The target is a DUF1876 domain-containing protein from Streptomyces.

Target sequence: MEAKQWTVQIYLTEDGDETHARAVLSTRDTSTLTGRGTARRNPVDRPVPEIGDELAAGRALEDLAVRLHDVATDDIIQLAGPART

Starting nanobody binder, numbered sequentially along the chain: QVQLQESGGGLVQPGGSLRLSCAASGLDVSSTSNSWYRQAPGKERELVATTRLLGGRTQYADSVKGRFTISRDNAKNTVSLQMNSLKPEDTAVYYCNLRDYLSSGRQDYWGQGTQVTVSS

In silico complex, binder last:
């Protein structure tokens, strides 16, 4: 059995009414893939910053998953590619 | 603005070596799949070598296995192709390709190409 470890770090910043998240996937060979998410505070909502953090981070992770799936699909196509070429 | 600049092409005798380089700006090579393609006169463009984004695996066309090596230098933000034991059949314009993975899908970036001519 081979064990591998990837790391995902989530960075959060606030810019006015918006919270921005970057979910950065890293491998041991320093390759990275980043997903991004944003949450905007509705003017009628109470100012609870942690909810914006949760929404932005969740959206960043969903975006990362979409991008990762595209990477995997490309890798599957290349591995299954021409029988000899 | 993303720009790819290839260099290192030229005229070389059969059996010789060349090292192609692709310098990237506006895009990190460590966040893309990196590939070299070539197109010979009258032929379709073909994949020569690729380094996949995750896992670090390389893949080569059968015609160049054992002679060509793709590499990446993250600090210089470059992708290179070392070409050894060159043959006249390797004569082509060589293109650097970086593929970015966006939420909207895949975005390919191409260099302008560099000519490699193998002739006695």
């Amino acid at each position: 059995m081979e064990a591998k470890q990837w790391t995902v770090q989530i960075y959060l910043t606030e810019d006015g009414d918006e919270t921005h998240a970057r979910a950065v996937l890293s491998t041991r060979d320093t390759s990275t893939l980043t997903g991004r998410g944003t949450a905007r505070r509705n003017p009628v909502d109470r100012p609870v910053p942690e909810i914006g953090d949760e929404l932005a981070a969740g959206r960043a992770l969903e975006d990362l998953a979409v991008r990762l799936h595209d990477v995997a699909t490309d890798d599957i196509i290349q591995l299954a590619g021409p029988a000899r070429t | 603005q993303v720009q790819l600049q290839e260099s290192g092409g030229g005229l070389v005798q059969p059996g010789g070596s060349l090292r192609l380089s692709c310098a990237a700006s506006g895009l990190d090579v460590s966040s893309t799949s990196n590939s070299w393609y070539r197109q010979a006169p009258g032929k379709e463009r073909e994949l020569v070598a690729t380094t996949r984004l995750l896992g670090g695996r390389t893949q080569y066309a059968d015609s160049v296995k054992g002679r060509f090596t793709i590499s990446r230098d993250n600090a210089k933000n470059t992708v290179s192709l070392q070409m050894n034991s060159l043959k006249p059949e390797d004569t082509a314009v060589y293109y650097c390709n970086l593929r970015d993975y966006l939420s909207s899908g895949r975005q390919d970036y191409w260099g302008q190409g560099t000519q490699v001519t193998v002739s006695s």

All structures here were computed, and each outcome reflects how a structure prediction model judged the interface, not a measurement.

## Design 1: Arg57→Tyr

The binder's Arg57, in CDR2, sat near the like charge of target Lys4. Changing it to tyrosine left the design about as likely to bind, by the model. Tyr57 hydrogen-bonded to that lysine, but this apparently mattered little, and the starting design remained the current lead.

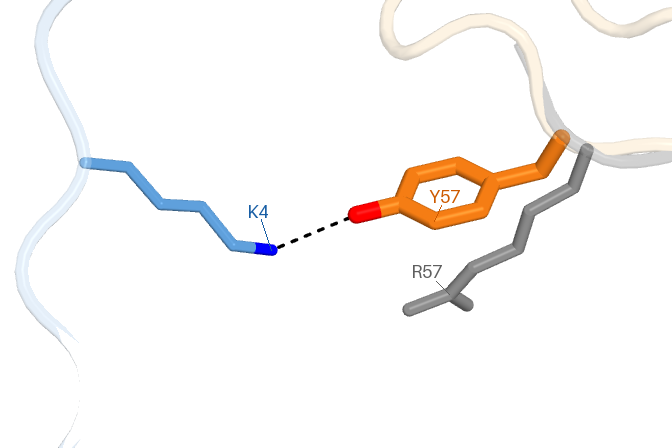
Arg57→Tyr beside target Lys4, with the old side chain gray, the new one orange and target residues blue. Each close-up shows one of several predicted models, with close polar atoms joined by dashes; the discussion ignores those that don't recur across predictions.

## Design 2: Leu102→Thr

In CDR3, Leu102 only grazed target Arg67 and Asp70. Threonine there was expected to enhance affinity, and this design became the current lead. Thr102 made a backbone hydrogen bond to target Arg67, while backbone bonds from binder Tyr101 to that arginine and from binder Gly56 to target Asp29 disappeared. A smaller, polar residue may suit these charged surroundings, though the contacts alone do not explain the gain.

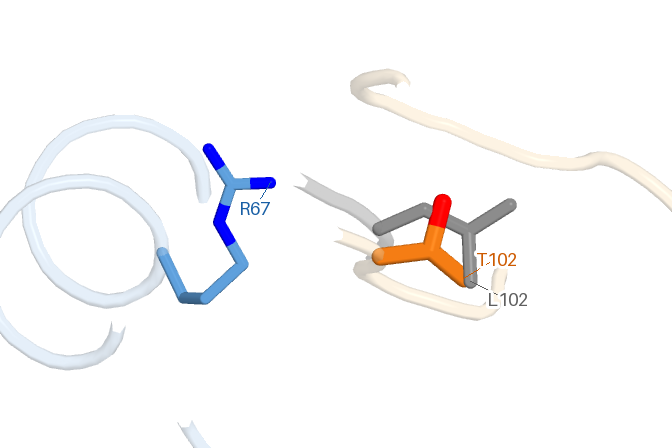
Leu102→Thr beside target Arg67.

## Design 3: Ser35→His

Histidine replaced CDR1's Ser35, which had no consistent target contact. Predicted affinity was essentially unchanged. His35 just reached target Gln78, probably too lightly to matter, and was not kept.

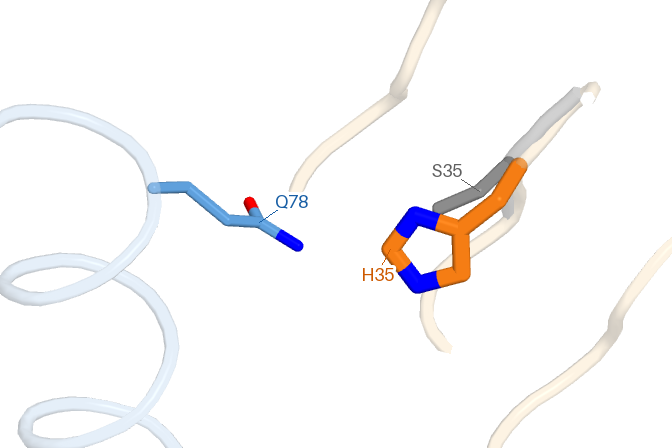
Ser35→His beside target Gln78.

## Design 4: Arg52→Tyr and Arg99→Tyr

Both binder arginines formed salt bridges with a target helix, Arg52 in CDR2 with Asp75 and Arg99 in CDR3 with Asp74. With tyrosines instead, the design was far less likely to bind than the current lead, by the model, which could not place it reliably. Removing positive charge opposite the aspartates was a plausible cause, but the two changes could not be separated.

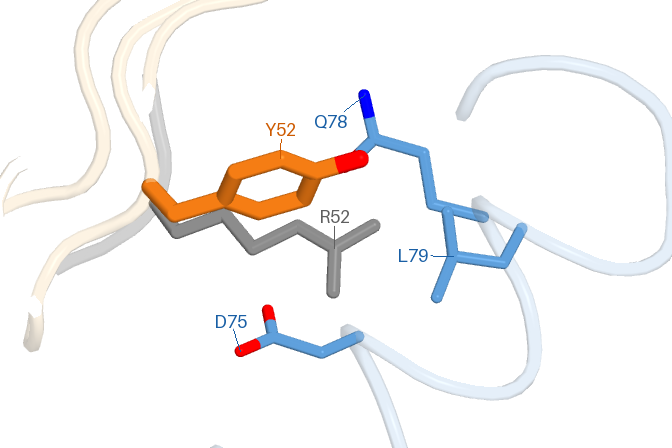
Arg52→Tyr with target Asp75, Gln78 and Leu79.

## Design 5: Leu54→Asn and Gly56→Tyr

In CDR2, Leu54 rested against target Trp6, Leu25 and Thr27, while Gly56 brushed target Asp29. The pair of changes was expected to reduce affinity sharply and was dropped. No dependable complex emerged. Asparagine may have suited the greasy patch poorly, or tyrosine may have strained the loop.

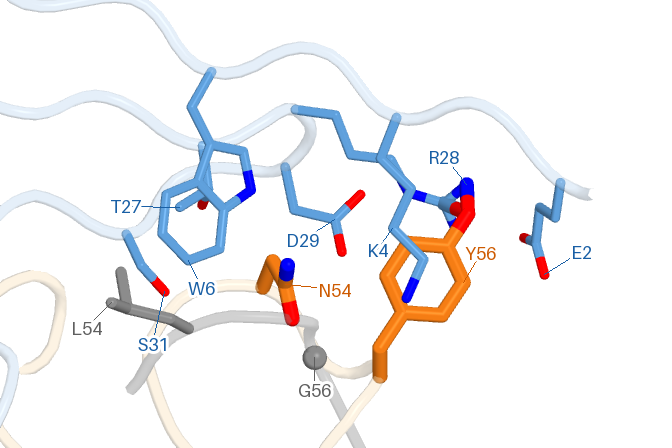
Leu54→Asn and Gly56→Tyr near target Lys4, Trp6, Thr27 and Asp29.

## Design 6: Gly105→Leu

CDR3's Gly105 made faint contact with target Arg67 and Asp70. By the model, leucine made binding much less likely than for the current lead. Leu105 found no steady partner, and binder Arg106 lost its hydrogen bond to the backbone of target Asp70. Binder Ser35, Leu47 and Thr50 picked up contacts with target Gln78, suggesting that the bulky side chain had shifted the fit unfavorably.

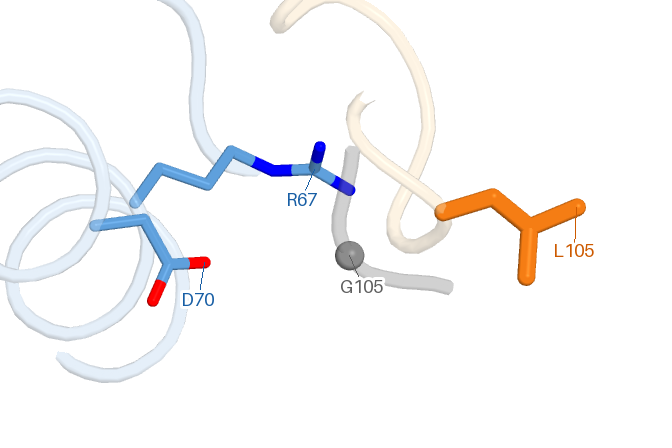
Gly105→Leu with target Arg67 and Asp70.

## Design 7: Leu54→Val and Gly105→Ser

These changes revisited binder Leu54, on the patch around target Trp6, and binder Gly105, at the edge of target Arg67 and Asp70. Together they had little effect on expected affinity, and neither was kept.

Val54 lay against target Trp6 and Leu68, plausibly preserving the hydrophobic contact, while Ser105 touched nothing consistently. Binder Ser35, Tyr37 and Leu47 gained contacts with target Gln78. These may have offset the loss of binder Arg99's salt bridge and the hydrogen bonds from binder Thr102 and Arg106 to target Arg67 and Asp70.

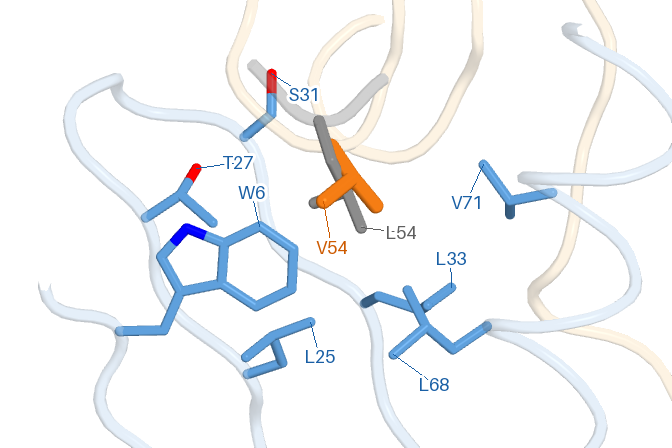
Leu54→Val among target Trp6, Leu25, Thr27 and Leu68.

## Design 8: Gly56→Arg and Ser103→Asp

Binder Gly56 skimmed target Asp29, and CDR3's Ser103 skimmed target Asp63 and Arg67. The model rated the changed design about as likely to bind, so the current lead stood. Arg56 leaned on target Asp29 without a salt bridge, Asp103 stayed peripheral, and binder Gln59 met target Gln78. Neither new charge seemed to find a firm partner.

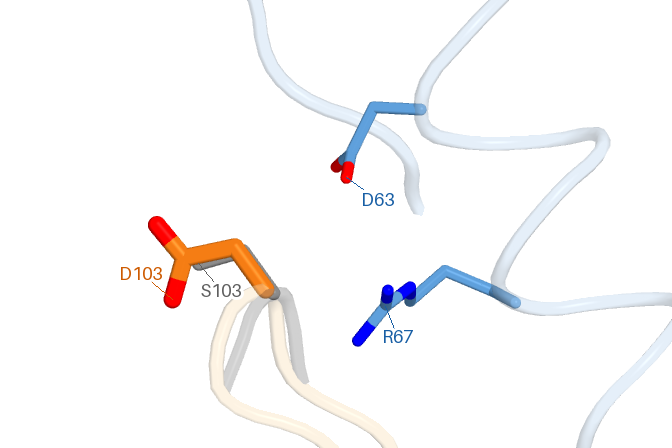
Ser103→Asp with target Asp63 and Arg67.

## Design 9: Leu54→Asn

This time only binder Leu54, which contacted target Trp6, Leu25 and Thr27, was changed. A large reduction in affinity was predicted, with no trustworthy placement of the binder. Asparagine is close to leucine in size, so its polarity was the likely problem. This discarded change was enough by itself to account for design 5.

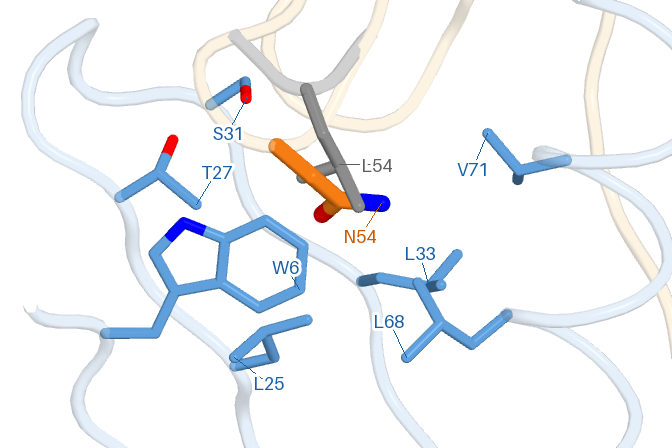
Leu54→Asn among target Trp6, Leu25, Thr27 and Leu33.

## Design 10: Leu53→Val and Tyr101→Asp

CDR2's Leu53 nestled against target Leu33 and Val71, with a backbone hydrogen bond to target Ser31. CDR3's Tyr101 lay across target Asp70, Val71 and Asp74, hydrogen-bonding to the last. The changed design was much less likely to bind than the current lead, by the model, and its position was uncertain. Swapping an aromatic ring for an acid beside target aspartates probably hurt, although the shorter valine may have contributed.

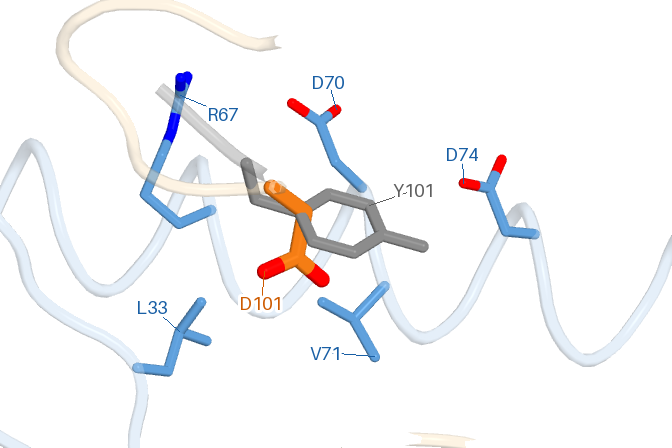
Tyr101→Asp, laid onto the earlier design's pose, with target Asp70, Val71 and Asp74.

## Design 11: Leu54→Glu and Arg99→Ser

Binder Leu54 covered the patch at target Trp6, and binder Arg99 paired with target Asp74. Changing both was expected to reduce affinity greatly, and the current lead stayed. The model settled on no clear arrangement. Either a charge on the hydrophobic patch or the missing salt bridge could have been responsible.

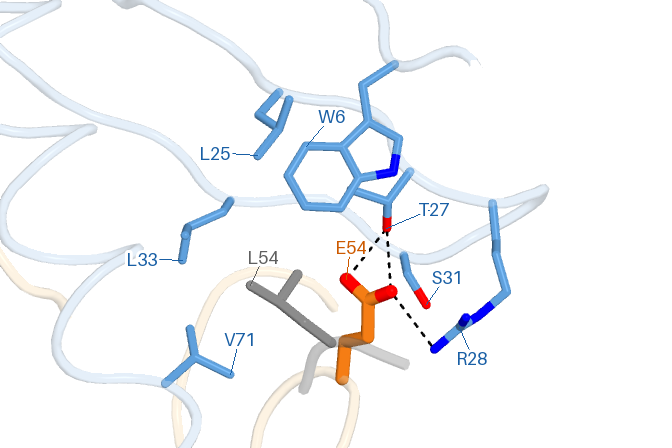
Leu54→Glu among target Trp6, Leu25, Thr27 and Leu33.

## Design 12: Arg99→His

Histidine alone replaced Arg99, the binder's salt-bridge partner for target Asp74. The design was less likely to bind, by the model, and was set aside. His99, shorter and mostly neutral, only grazed target Asp74 and Arg84. Losing the charge pair probably explained this, though design 7 suggested that other contacts could compensate.

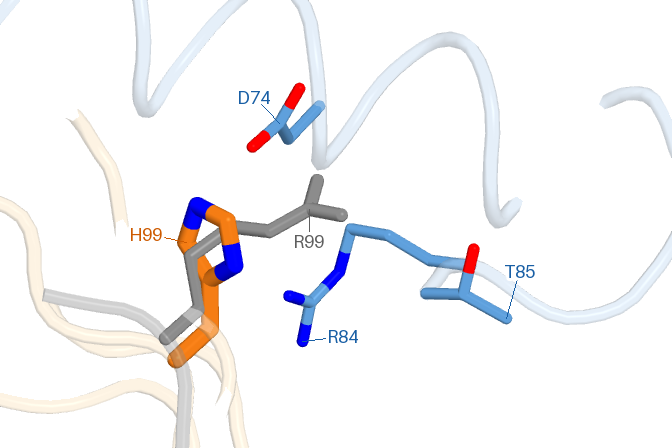
Arg99→His with target Asp74, Arg84 and Thr85.

## Design 13: Gln59→Glu

CDR2's Gln59 rested on target Leu79. Glutamate made no appreciable difference to predicted affinity and was not adopted. It kept the same contact, which presumably depended more on shape than charge.

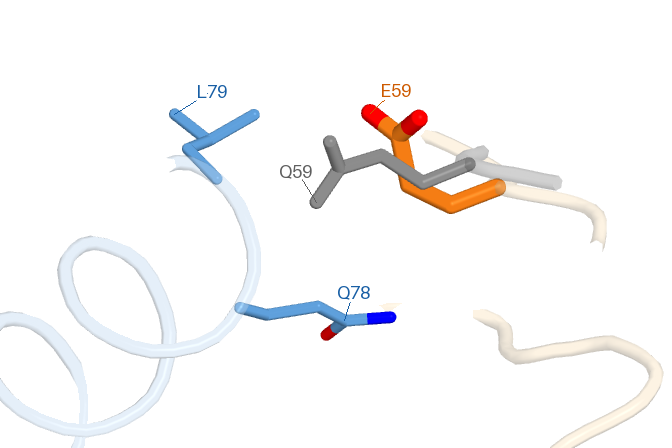
Gln59→Glu with target Gln78 and Leu79.

## Design 14: Leu53→Arg

Arginine took the place of binder Leu53, which sat against target Leu33 and Val71 and bonded through its backbone to target Ser31. Binding became far less likely, by the model, so the current lead remained. No convincing complex formed, probably because a long, charged side chain could not be accommodated between these nonpolar residues.

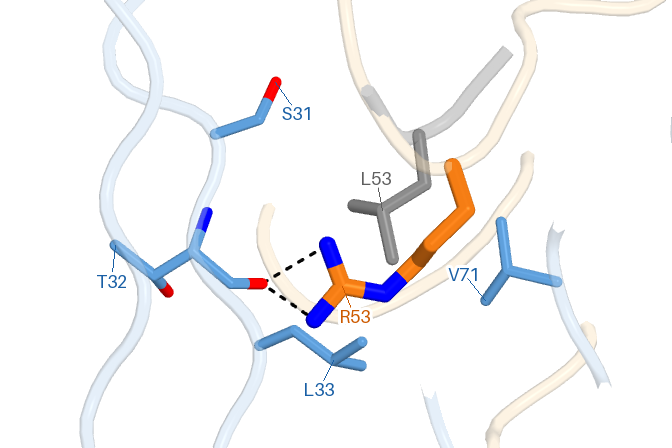
Leu53→Arg with target Ser31, Leu33 and Val71.

## Design 15: Ser33→Arg

Ser33, in CDR1, had no regular contact with the target. The change to arginine was expected to enhance affinity, making this the current lead. Arg33 formed a salt bridge with target Asp75. Its length and positive charge apparently let an idle position engage the acidic helix.

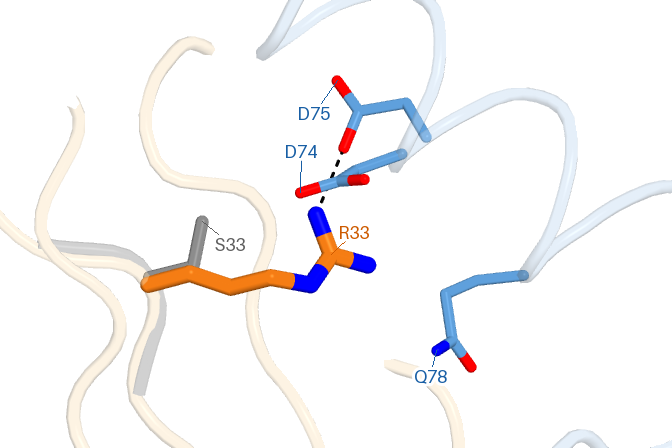
Ser33→Arg with target Asp74, Asp75 and Gln78.

## Design 16: Arg52→Gly and Gly55→Gln

In CDR2, Arg52 lay against target Asp75 and formed a salt bridge with it, while Gly55 had no stable contact. By the model, the design with both changes was more likely to bind, and it became the current lead.

Gly52 hardly touched target Asp75, and Gln55 hydrogen-bonded to target Lys4. Binder Thr50 settled against target Gln78, and binder Leu54 reached target Val71. Binder Arg33 may have made a second arginine at that aspartate redundant, but neither change could be credited alone.

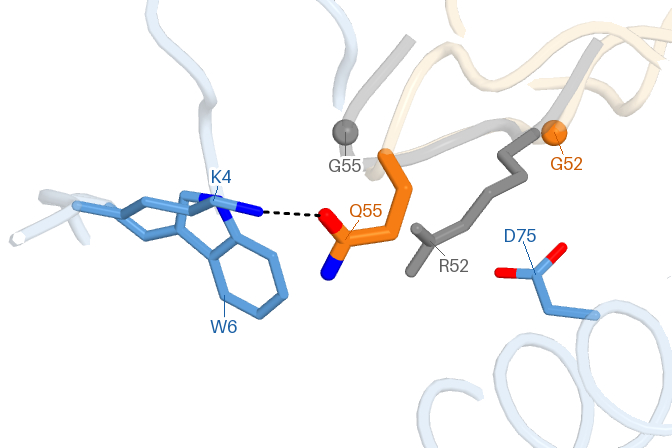
Gly55→Gln and Arg52→Gly with target Lys4, Trp6 and Asp75.

## Design 17: Ser30→Asn

CDR1's Ser30 shared a backbone-to-backbone hydrogen bond with Thr32 on a target strand. With asparagine, expected affinity held about level, and the change was not kept. Asn30 retained that bond and added one to the backbone of target Thr30, suggesting that the main chain mattered most here.

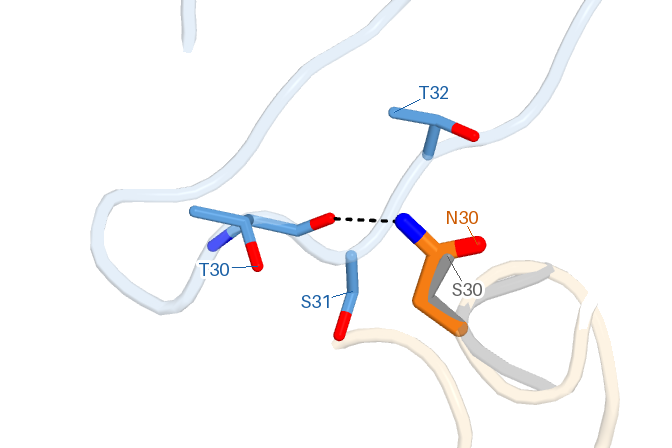
Ser30→Asn with target Thr30, Ser31 and Thr32.

## Design 18: Leu53→Gly

This change removed the side chain that binder Leu53 placed against target Leu33 and Val71. It was expected to reduce affinity and was not carried forward. Gly53 kept the backbone bond to target Ser31 but lost the hydrophobic contacts, and binder Ser31 lost its bond to target Thr32. New contacts from binder Arg33 to target Val71, Asp74 and Gln78 apparently could not make up the difference.

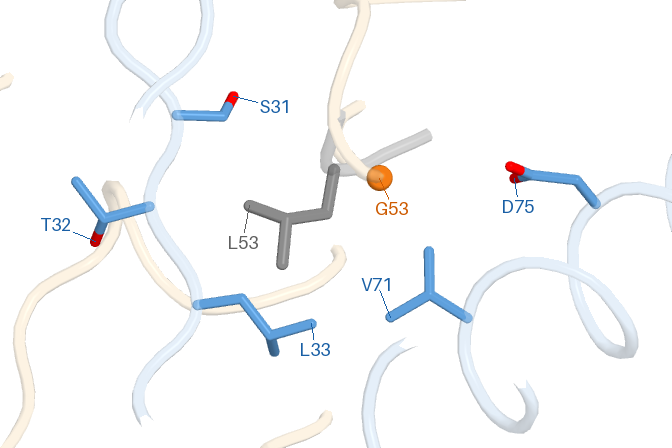
Leu53→Gly with target Ser31, Thr32, Leu33 and Val71.

## What the predictions favored

Design 16 was the best overall, carrying Ser33→Arg, Arg52→Gly, Gly55→Gln and Leu102→Thr. By the model, it was far more likely to bind than the starting design, and its interface was predicted with confidence.

Final sequence: QVQLQESGGGLVQPGGSLRLSCAASGLDVSSTRNSWYRQAPGKERELVATTGLLQGRTQYADSVKGRFTISRDNAKNTVSLQMNSLKPEDTAVYYCNLRDYTSSGRQDYWGQGTQVTVSS

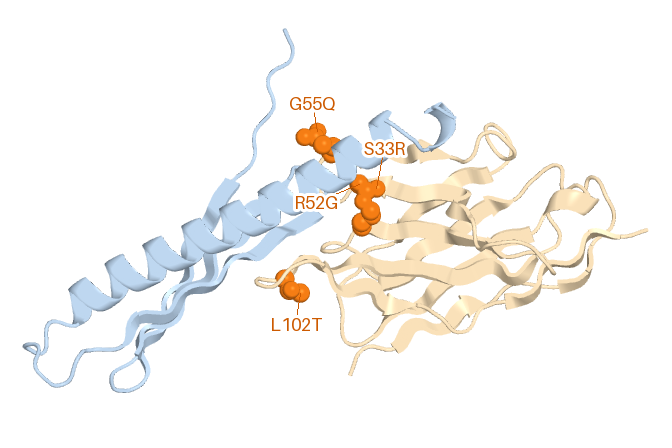
The whole final complex, with the target pale blue, the binder pale orange and side chains that differ from the start as orange spheres.

The predictions favored hydrophobic side chains at binder positions 53 and 54, with leucine at both covering target Trp6, Leu25, Thr27, Leu33 and Val71. Along the acidic helix they favored arginines, with binder Arg33 facing target Asp75 and binder Arg99 facing target Asp74. Binder Arg106 and Tyr101 also engaged target Asp70 and Asp74, though neither was changed alone. Hydrogen bonds from binder Ser30, Ser31, Arg72 and Asn74 held the target stretch from Asp29 to Thr32.

At the binder's margins, the predictions preferred threonine to leucine at 102, and extra hydrogen bonds from 30 or 57 brought no clear gain. They argued against a polar residue at 54, arginine or glycine at 53, histidine at 99 and a bulky leucine at 105.